# Tracing changes in a minibinder against a cupin-domain protein

The target was a cupin type-1 domain-containing protein from Dothideomycetes.

Target sequence: MSTSFIRPKLSIPTTLANIKNTFAPVMVALINNDTELRMVKIKGEFIWHSHPNTDELWYILEGGPLTIRYKAPANTDKGEEEGDGKEGSEGKEEAVVLEKGDVFIVPEGVQHCPFSTEEVSCLVVERTGTLNTGDRGVGERTAVIQDVRN

Starting binder sequence: QPYPKTPEERAALEREYFRRNAQGILNRNERRHGDAPALSPRTQEQLRKAYAQFAKNNPGLSPRDAARLREFLATDWSKLTPEEREALLERLAQ

Here is the predicted structure of the unmutated complex.
């Protein structure tokens, strides 16, 4: 089997049309043999999870909006009343609402949960070997990420 | 797109994604440090964290797998060739 050093271009609209299931990412590019560009359709609520070994970039292609709830780390610029709290290490729950053309990065280790009432199509960038269910390991919401590169 | 349906399929997926993660960590080290065989301390810590997460997600390791985890954690990766690193990762993921 032959794989070209320079792969033919990939059409995002065509690739999106071929994605039939939500929460089922496909890999459309591999950068530096360590970082994947994935595409995924979201509708409904995912699970709370984190990715301990990668930042996760979200870029909204179509539809939405996408809400990402996340546990924000404690702000060290202000005095903390609870200096030893276990809940301080988890962070405060916040949310961001992302619309077409928005970019947002969930940092490594940050617990988050994507949600959308209407279908939203997204690009996601993260390190190879990242399960969509992250630190939760393989379970019922895990997807086998298909390589759809040309 | 198929989802893992049996415990065996789930375990195989865990092992494959661990291997991909660890290989990506090694690829980043090679890119940053060229032909030098030594792994940076950050790369070594990332490998340790990747295997620790794999072990956490797969409780009930056999004695063999537990010994392999101890071997992984005790390994000085900077003294292995790139080929030895790949072979070790494949063995530990089986």
């Amino acid at each position: 089997m032959s794989t070209s050093f320079i792969r033919p271009k990939l059409s995002i609209p065509t690739t999106l049309a071929n994605i039939k299931n939500t929460f089922a990412p496909v890999m459309v590019a591999l950068i530096n043999n360590d970082t994947e560009l994935r595409m995924v359709k979201i509708k409904g609520e995912f699970i709370w999870h984190s990715h301990p070994n990668t930042d996760e970039l979200w870029y909204i292609l179509e539809g939405g909006p996408l809400t990402i709830r996340y546990k924000a780390p404690a702000n060290t610029d202000k005095g903390e009343e609870e200096g030893d709290g276990k809940e301080g290490s988890e962070g405060k729950e916040e949310a961001v609402v992302l619309e077409k053309g928005d970019v947002f990065i969930v940092p490594e280790g940050v617990q988050h949960c994507p949600f959308s009432t209407e279908e939203v199509s997204c690009l996601v960038v993260e390190r190879t070997g990242t399960l969509n269910t992250g630190d939760r390991g393989v379970g019922e919401r895990t997807a086998v990420i298909q390589d759809v590169r040309n | 797109q198929p989802y893992p349906k049996t415990p065996e399929e789930r375990a195989a997926l865990e092992r494959e994604y661990f291997r991909r993660n660890a290989q990506g960590i090694l690829n980043r080290n090679e890119r940053r440090h060229g032909d030098a065989p030594a792994l940076s301390p950050r790369t070594q810590e990332q490998l340790r964290k990747a295997y620790a997460q794999f072990a956490k997600n797969n409780p009930g390791l056999s004695p063999r797998d537990a010994a392999r985890l101890r071997e992984f954690l005790a390994t000085d990766w900077s003294k292995l060739t790139p080929e030895e690193r790949e072979a070790l990762l494949e063995r530990l993921a089986q």

All structures and effects on binding described here were computed, so they are plausible estimates rather than measurements.

## 1. p.Glu14Gln and p.Asn21Gly

Together, p.Glu14Gln and p.Asn21Gly were computed to be favorable relative to the starting design. In helix 1, Gln14 kept glutamate's contact and backbone hydrogen bond with target Val138 while shedding the charge. Asn21 had rested against target Gly129, which Gly21 only grazed. Elsewhere, binder Lys49 lost its salt bridge to target Glu108. The contacts did not explain the gain, but this mutant became the current lead.

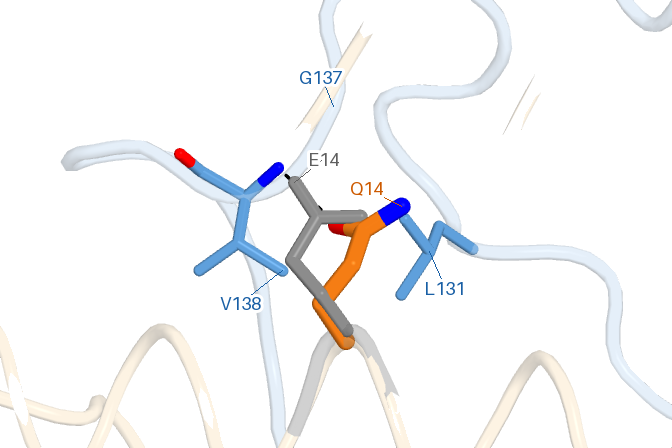
The p.Glu14Gln change beside target Leu131, Gly137 and Val138, with the old side chain gray, the new one orange and target residues blue. Each close-up shows one of several predicted models, with close polar atoms joined by dashes; the text goes by what most predictions agree on, which may be fewer bonds.

## 2. p.Tyr3Arg

With p.Tyr3Arg, the binder was more likely to bind, by the model. Tyr3, in the N-terminal loop, had lain against target Thr142 and Ala143. Arg3 instead hydrogen-bonded to the backbone of target Thr22, Phe23, Arg141 and Thr142. A guanidinium group donates hydrogen bonds in several directions, which probably suited this cluster of carbonyls. Binder Lys49 also regained its salt bridge, and the change was kept.

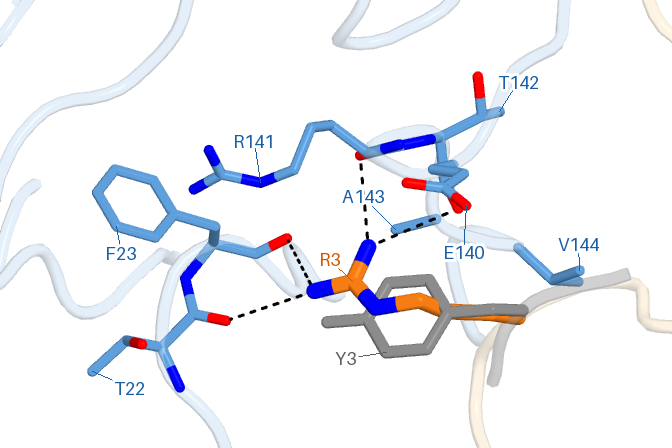
The p.Tyr3Arg change among target Thr22, Phe23, Arg141 and Thr142.

## 3. p.Gln14Arg and p.Ala50Gln

The pair p.Gln14Arg and p.Ala50Gln was expected to hurt. Arg14 still touched target Val138, and Gln50 in helix 2 formed a hydrogen bond to target Asn53, which alanine had scarcely reached. A long, charged side chain beside valine may have cost more than that bond returned, although the effects were not separated. The current lead stayed.

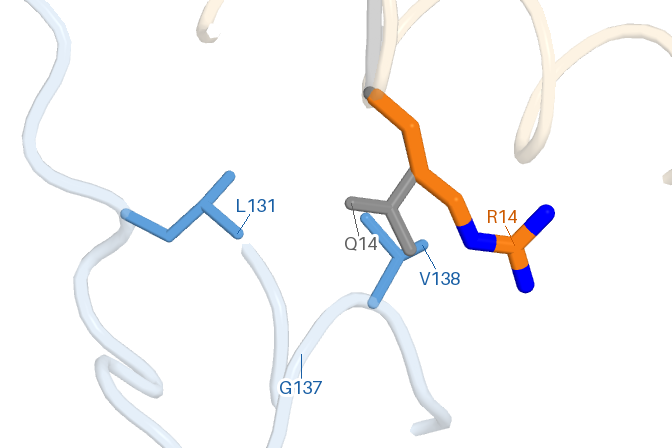
The p.Gln14Arg change near target Leu131, Gly137 and Val138.

## 4. p.Pro4Arg, p.Asn27Tyr and p.Ala50Gly

Combining p.Pro4Arg, p.Asn27Tyr and p.Ala50Gly was computed to be strongly unfavorable. Loop residue Arg4 gained a salt bridge to target Glu140, but binder Pro2 lost its backbone pairing with target Val144. Tyr27 in helix 1 leaned on target Asn32 and Asn33 without asparagine's hydrogen bond, while Gly50 stayed marginal to target Asn53. Removing a proline and putting glycine in a helix may also have loosened the binder. All were dropped.

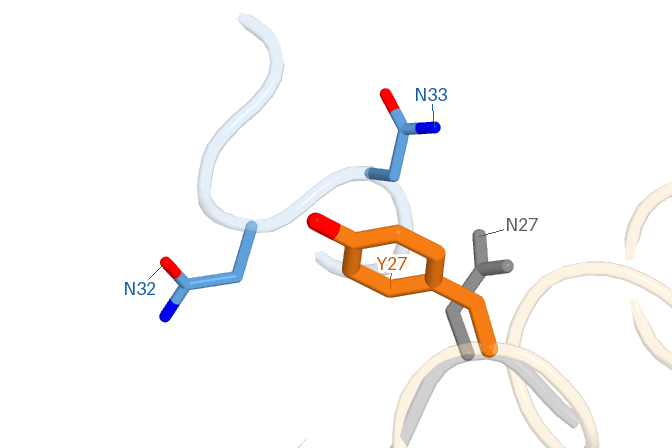
The p.Asn27Tyr change beside target Asn32 and Asn33.

## 5. p.Lys49Asn and p.Ala50Gln

In helix 2, p.Lys49Asn and p.Ala50Gln were together expected to help. Lys49 had contacted target Pro52, Asn53 and Glu108, whereas Ala50 had contributed little. Now Asn49 and Gln50 both hydrogen-bonded to target Asn53, as did the backbone of binder Gln46, and binder Arg42 took over the salt bridge to target Glu108. Amides both donate and accept hydrogen bonds, plausibly making them good partners for an asparagine. This mutant became the current lead.

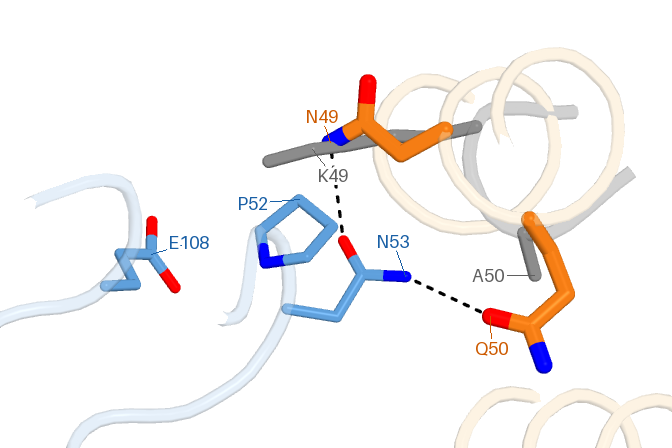
The p.Lys49Asn and p.Ala50Gln changes with target Pro52, Asn53 and Glu108.

## 6. p.Asn27Ala and p.Arg28Gln

By the model, the mutant carrying p.Asn27Ala and p.Arg28Gln was less likely to bind. Binder position 27 only brushed target Asn33, before and after. Arg28, in helix 1, had formed a salt bridge with target Asp34 while lying near the like-charged target Arg127. Gln28 traded that arrangement for a hydrogen bond to Arg127, perhaps a poor exchange. The mutant was set aside.

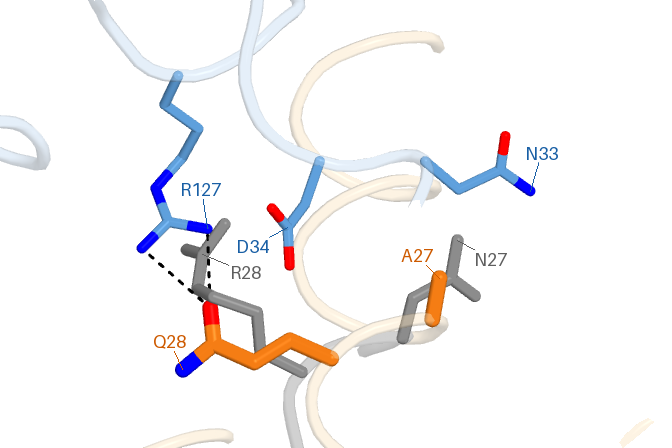
The p.Asn27Ala and p.Arg28Gln changes near target Asn33, Asp34 and Arg127.

## 7. p.Arg28Gln

On its own, p.Arg28Gln was computed to be unfavorable. Gln28 again hydrogen-bonded to target Arg127, and binder Ile25 settled against the same residue. In this background, the lost salt bridge to target Asp34 apparently mattered more than relief from charge repulsion. The current lead kept Arg28.

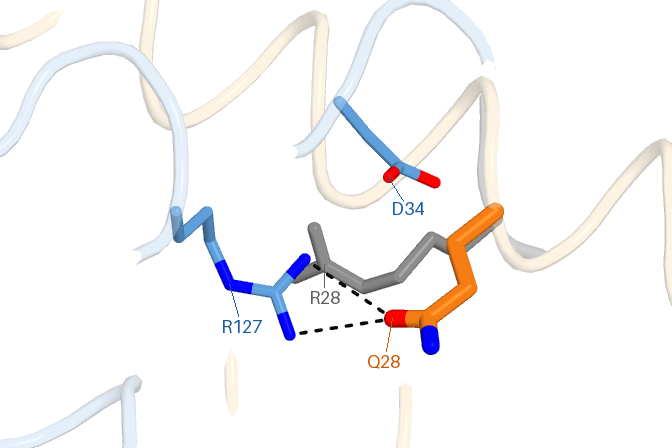
The p.Arg28Gln change with target Asp34 and Arg127.

## 8. p.Gln14Arg and p.Asn57Lys

Introducing p.Gln14Arg with p.Asn57Lys was expected to hurt badly. Arg14 remained against target Val138. In helix 2, Asn57 had sat against target Gly137, but Lys57 found no lasting partner. Binder Arg20 gained a salt bridge to target Glu36, while binder Arg31 lost its own to target Asp34. Long, positive side chains may have fitted this target loop poorly, and neither was kept.

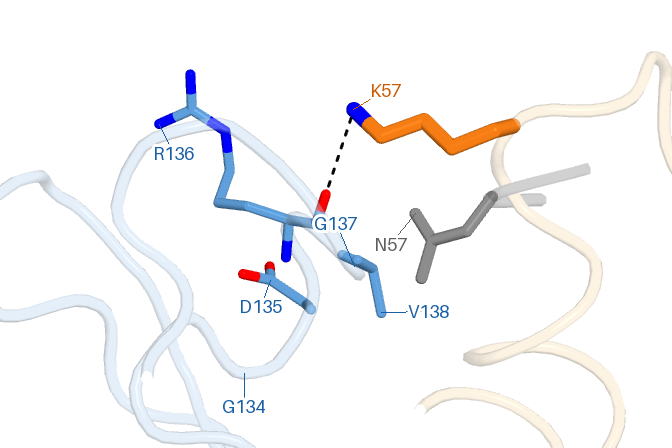
The p.Asn57Lys change beside the target stretch from Gly134 to Val138.

## 9. p.Arg10Asn and p.Arg20Asn

The changes p.Arg10Asn and p.Arg20Asn left the binder far less likely to bind, by the model. In helix 1, Arg10 had covered target Val138, and Arg20 had skimmed target Thr128 and Gly129. The mutant could not be placed reliably, so its contacts were unknown. Asparagine's short reach and low helix propensity were possible causes. Both arginines were retained.

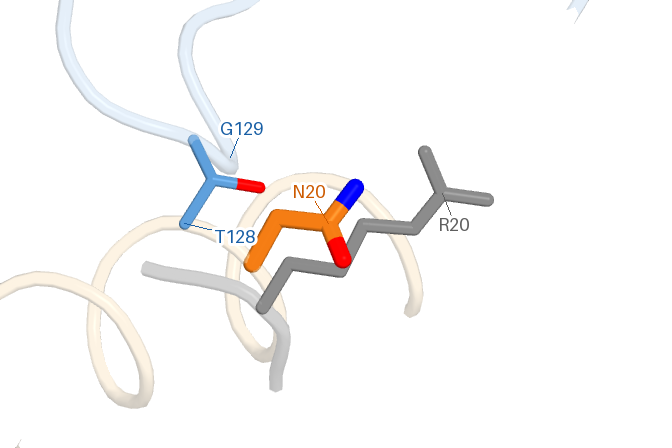
The p.Arg20Asn change near target Thr128 and Gly129, with the mutant superimposed on the current lead's pose.

## 10. p.Gln14Arg and p.Arg28Gln

Pairing p.Gln14Arg with p.Arg28Gln was computed to be very unfavorable. Gln28 again swapped the salt bridge with target Asp34 for a hydrogen bond to target Arg127. Arg14 still met target Val138, but binder Tyr17 no longer nestled against target Ile145. Since p.Arg28Gln alone had cost less, Arg14 probably added to the penalty. The current lead stood.

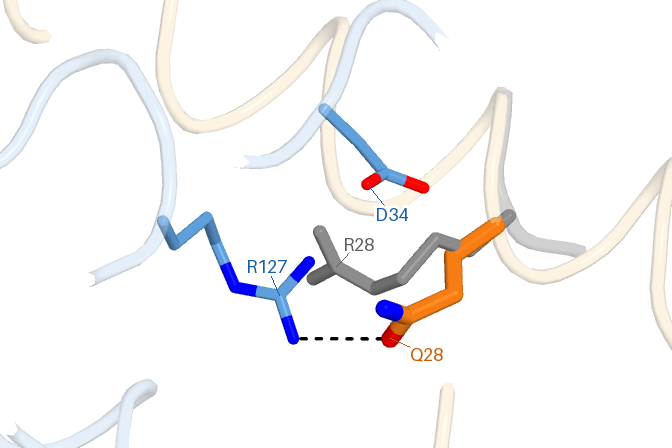
Target Asp34 and Arg127 around the p.Arg28Gln change.

## 11. p.Arg3Leu and p.Asn57Ala

Made together, p.Arg3Leu and p.Asn57Ala were expected to hurt. Leu3 lay against target Glu140 and Thr142, but a hydrocarbon side chain could not reproduce arginine's hydrogen bonds to the target backbone. The shorter Ala57 hardly reached target Gly137. Either loss could have accounted for the result, and both changes were discarded.

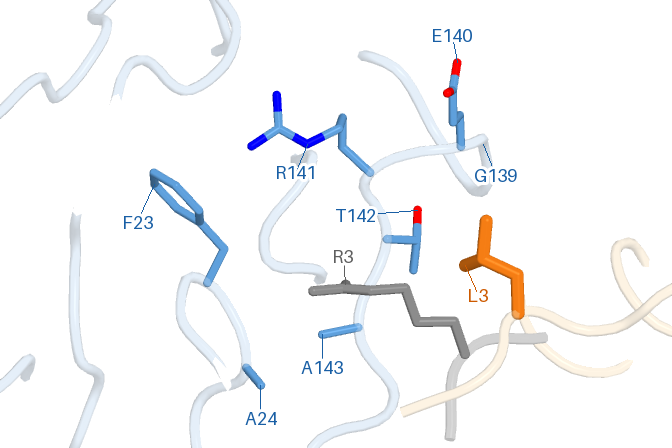
The p.Arg3Leu change among target Phe23, Glu140, Arg141 and Thr142.

## 12. p.Arg10Lys and p.Gln14Arg

A mutant with p.Arg10Lys and p.Gln14Arg was, by the model, much less likely to bind. Both positions kept their contact with target Val138, and binder Asn57 even gained a hydrogen bond to the backbone of target Gly137. The contacts offered no explanation, though Arg14 was again a suspect. Nothing was carried forward.

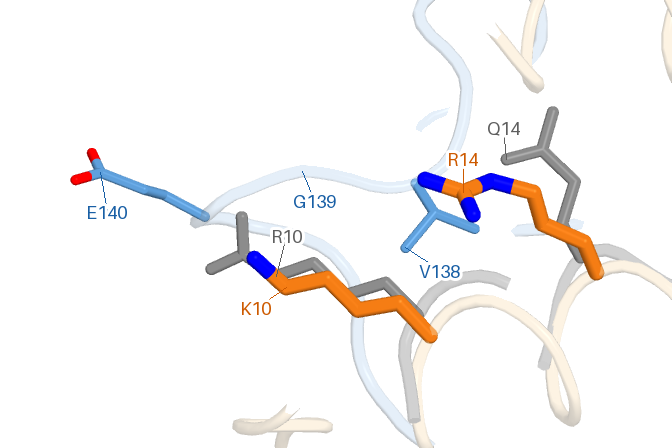
The p.Arg10Lys and p.Gln14Arg changes near target Val138, Gly139 and Glu140.

## 13. p.Asn57Lys

The single change p.Asn57Lys was computed to be highly unfavorable. Lys57 left target Gly137 and lay along target Asp135 and Arg136, and new bonds from binder Arg20 to target Glu36 and Thr128 did not compensate. Lysine was perhaps too long for the space beside the glycine, or ill suited to a neighboring arginine. Asn57 stayed.

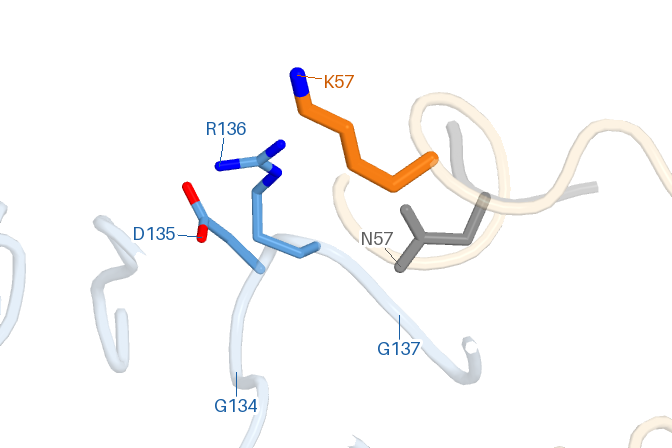
The p.Asn57Lys change with target Asp135, Arg136 and Gly137.

## 14. p.Gln14Arg, p.Arg28Gln and p.Asn57Lys

The combination of p.Gln14Arg, p.Arg28Gln and p.Asn57Lys was expected to hurt. Arg14 stayed on target Val138, Gln28 bonded to target Arg127 and lost Asp34, and Lys57 left target Gly137 to graze Arg136. The penalty was smaller than for p.Asn57Lys alone, so the effects did not simply add, for reasons the contacts left unclear. The current lead was unchanged.

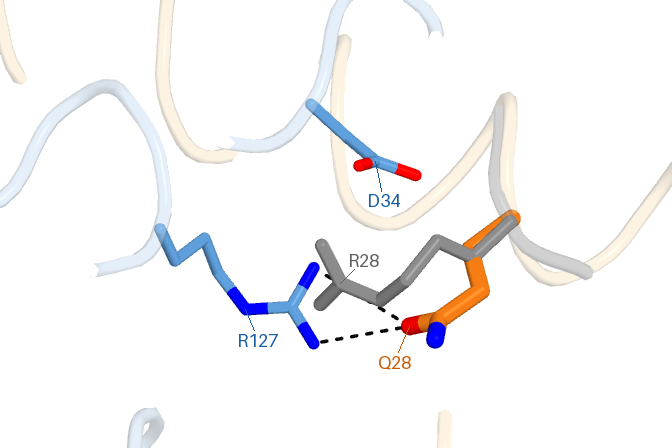
The p.Arg28Gln change alongside target Asp34 and Arg127.

## 15. p.Gln14Arg and p.Gly60Asp

With p.Gln14Arg and p.Gly60Asp, binding was far less likely, by the model. Arg14 touched target Val138 as glutamine had, and binder loop position 60 had no persistent target contact in either form. The result fitted the poor showing of every Arg14 mutant, although losing a flexible glycine might also have strained the loop. Neither change was adopted.

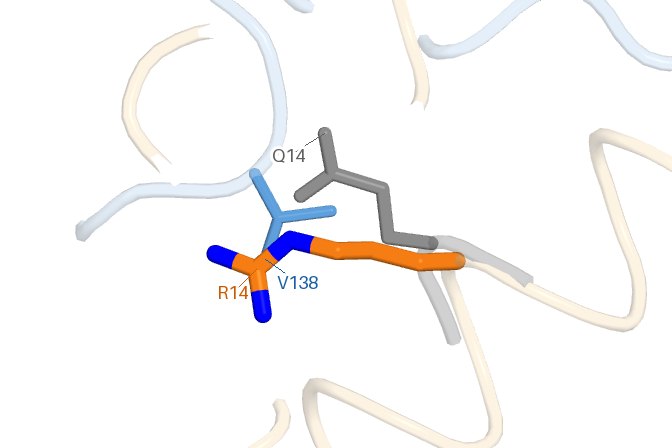
The p.Gln14Arg change beside target Val138.

## 16. p.Leu13Val, p.Arg28Gln and p.Pro63Glu

As a set, p.Leu13Val, p.Arg28Gln and p.Pro63Glu were computed to be favorable. Val13 in helix 1 preserved leucine's hydrophobic contacts with target Val138 and Val144, and binder Arg10 now also reached target Gly139. Gln28 made its usual hydrogen bond to target Arg127, while position 63 in helix 3 remained outside the interface. Because p.Arg28Gln alone had been unfavorable, the gain presumably depended on one or both companions, perhaps through a closer fit around the smaller valine. All three were kept.

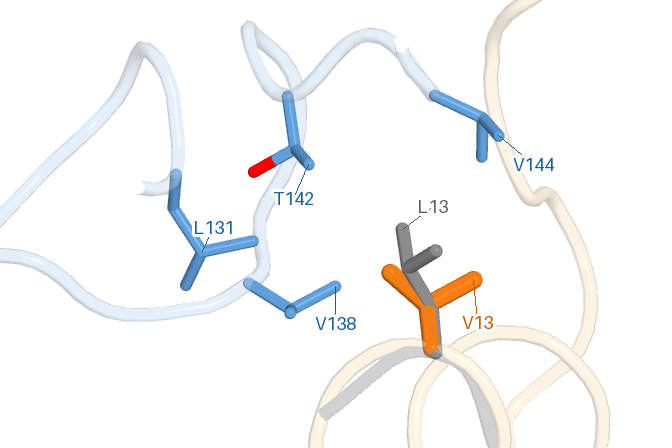
The p.Leu13Val change among target Leu131, Val138, Thr142 and Val144.

## The resulting design and the target's preferences

Mutant 16 was the best design overall and, by the model, far more likely to bind than the start. It carried p.Tyr3Arg, p.Leu13Val, p.Glu14Gln, p.Asn21Gly, p.Arg28Gln, p.Lys49Asn, p.Ala50Gln and p.Pro63Glu.

Final binder sequence: QPRPKTPEERAAVQREYFRRGAQGILNQNERRHGDAPALSPRTQEQLRNQYAQFAKNNPGLSERDAARLREFLATDWSKLTPEEREALLERLAQ

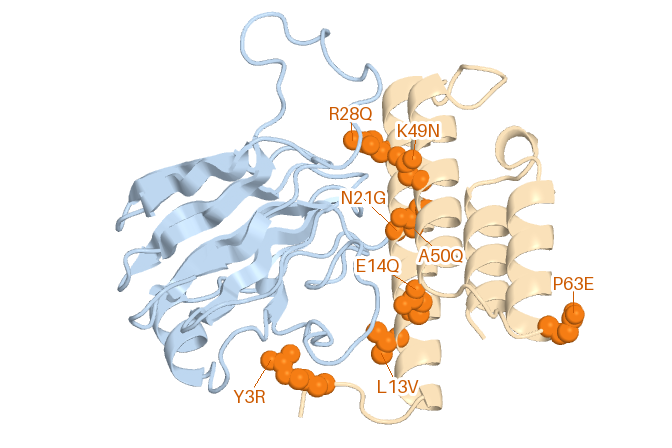
The final complex, with the target pale blue, the binder pale orange and side chains that differ from the start as orange spheres.

The predictions favored a binder that hydrogen-bonded to the target's loop backbones and covered the hydrophobic patch around target Val138. Arginine at binder position 3 was the clearest case, being the only gain traced to a single change. Binder Arg10, a compact hydrophobic Val13 and a neutral Gln14 surrounded that valine. Binder Tyr17, never varied, laid its ring along target Gly129 to Leu131 and Ile145.

In helix 2, the predictions favored amides: Asn49 and Gln50 together facing target Asn53, and Asn57 beside target Asp135 and Gly137. Binder Arg31 and Arg42 supplied salt bridges to target Asp34 and Glu108, respectively. Binder position 28 depended on context, with arginine preferred in the direct comparison and glutamine accepted alongside Val13 and Glu63.

The predictions most clearly disfavored lysine at binder position 57 and arginine at 14. On less direct evidence from combined changes, they also argued against leucine at 3 with alanine at 57, asparagines at 10 and 20, and the set of Arg4, Tyr27 and Gly50.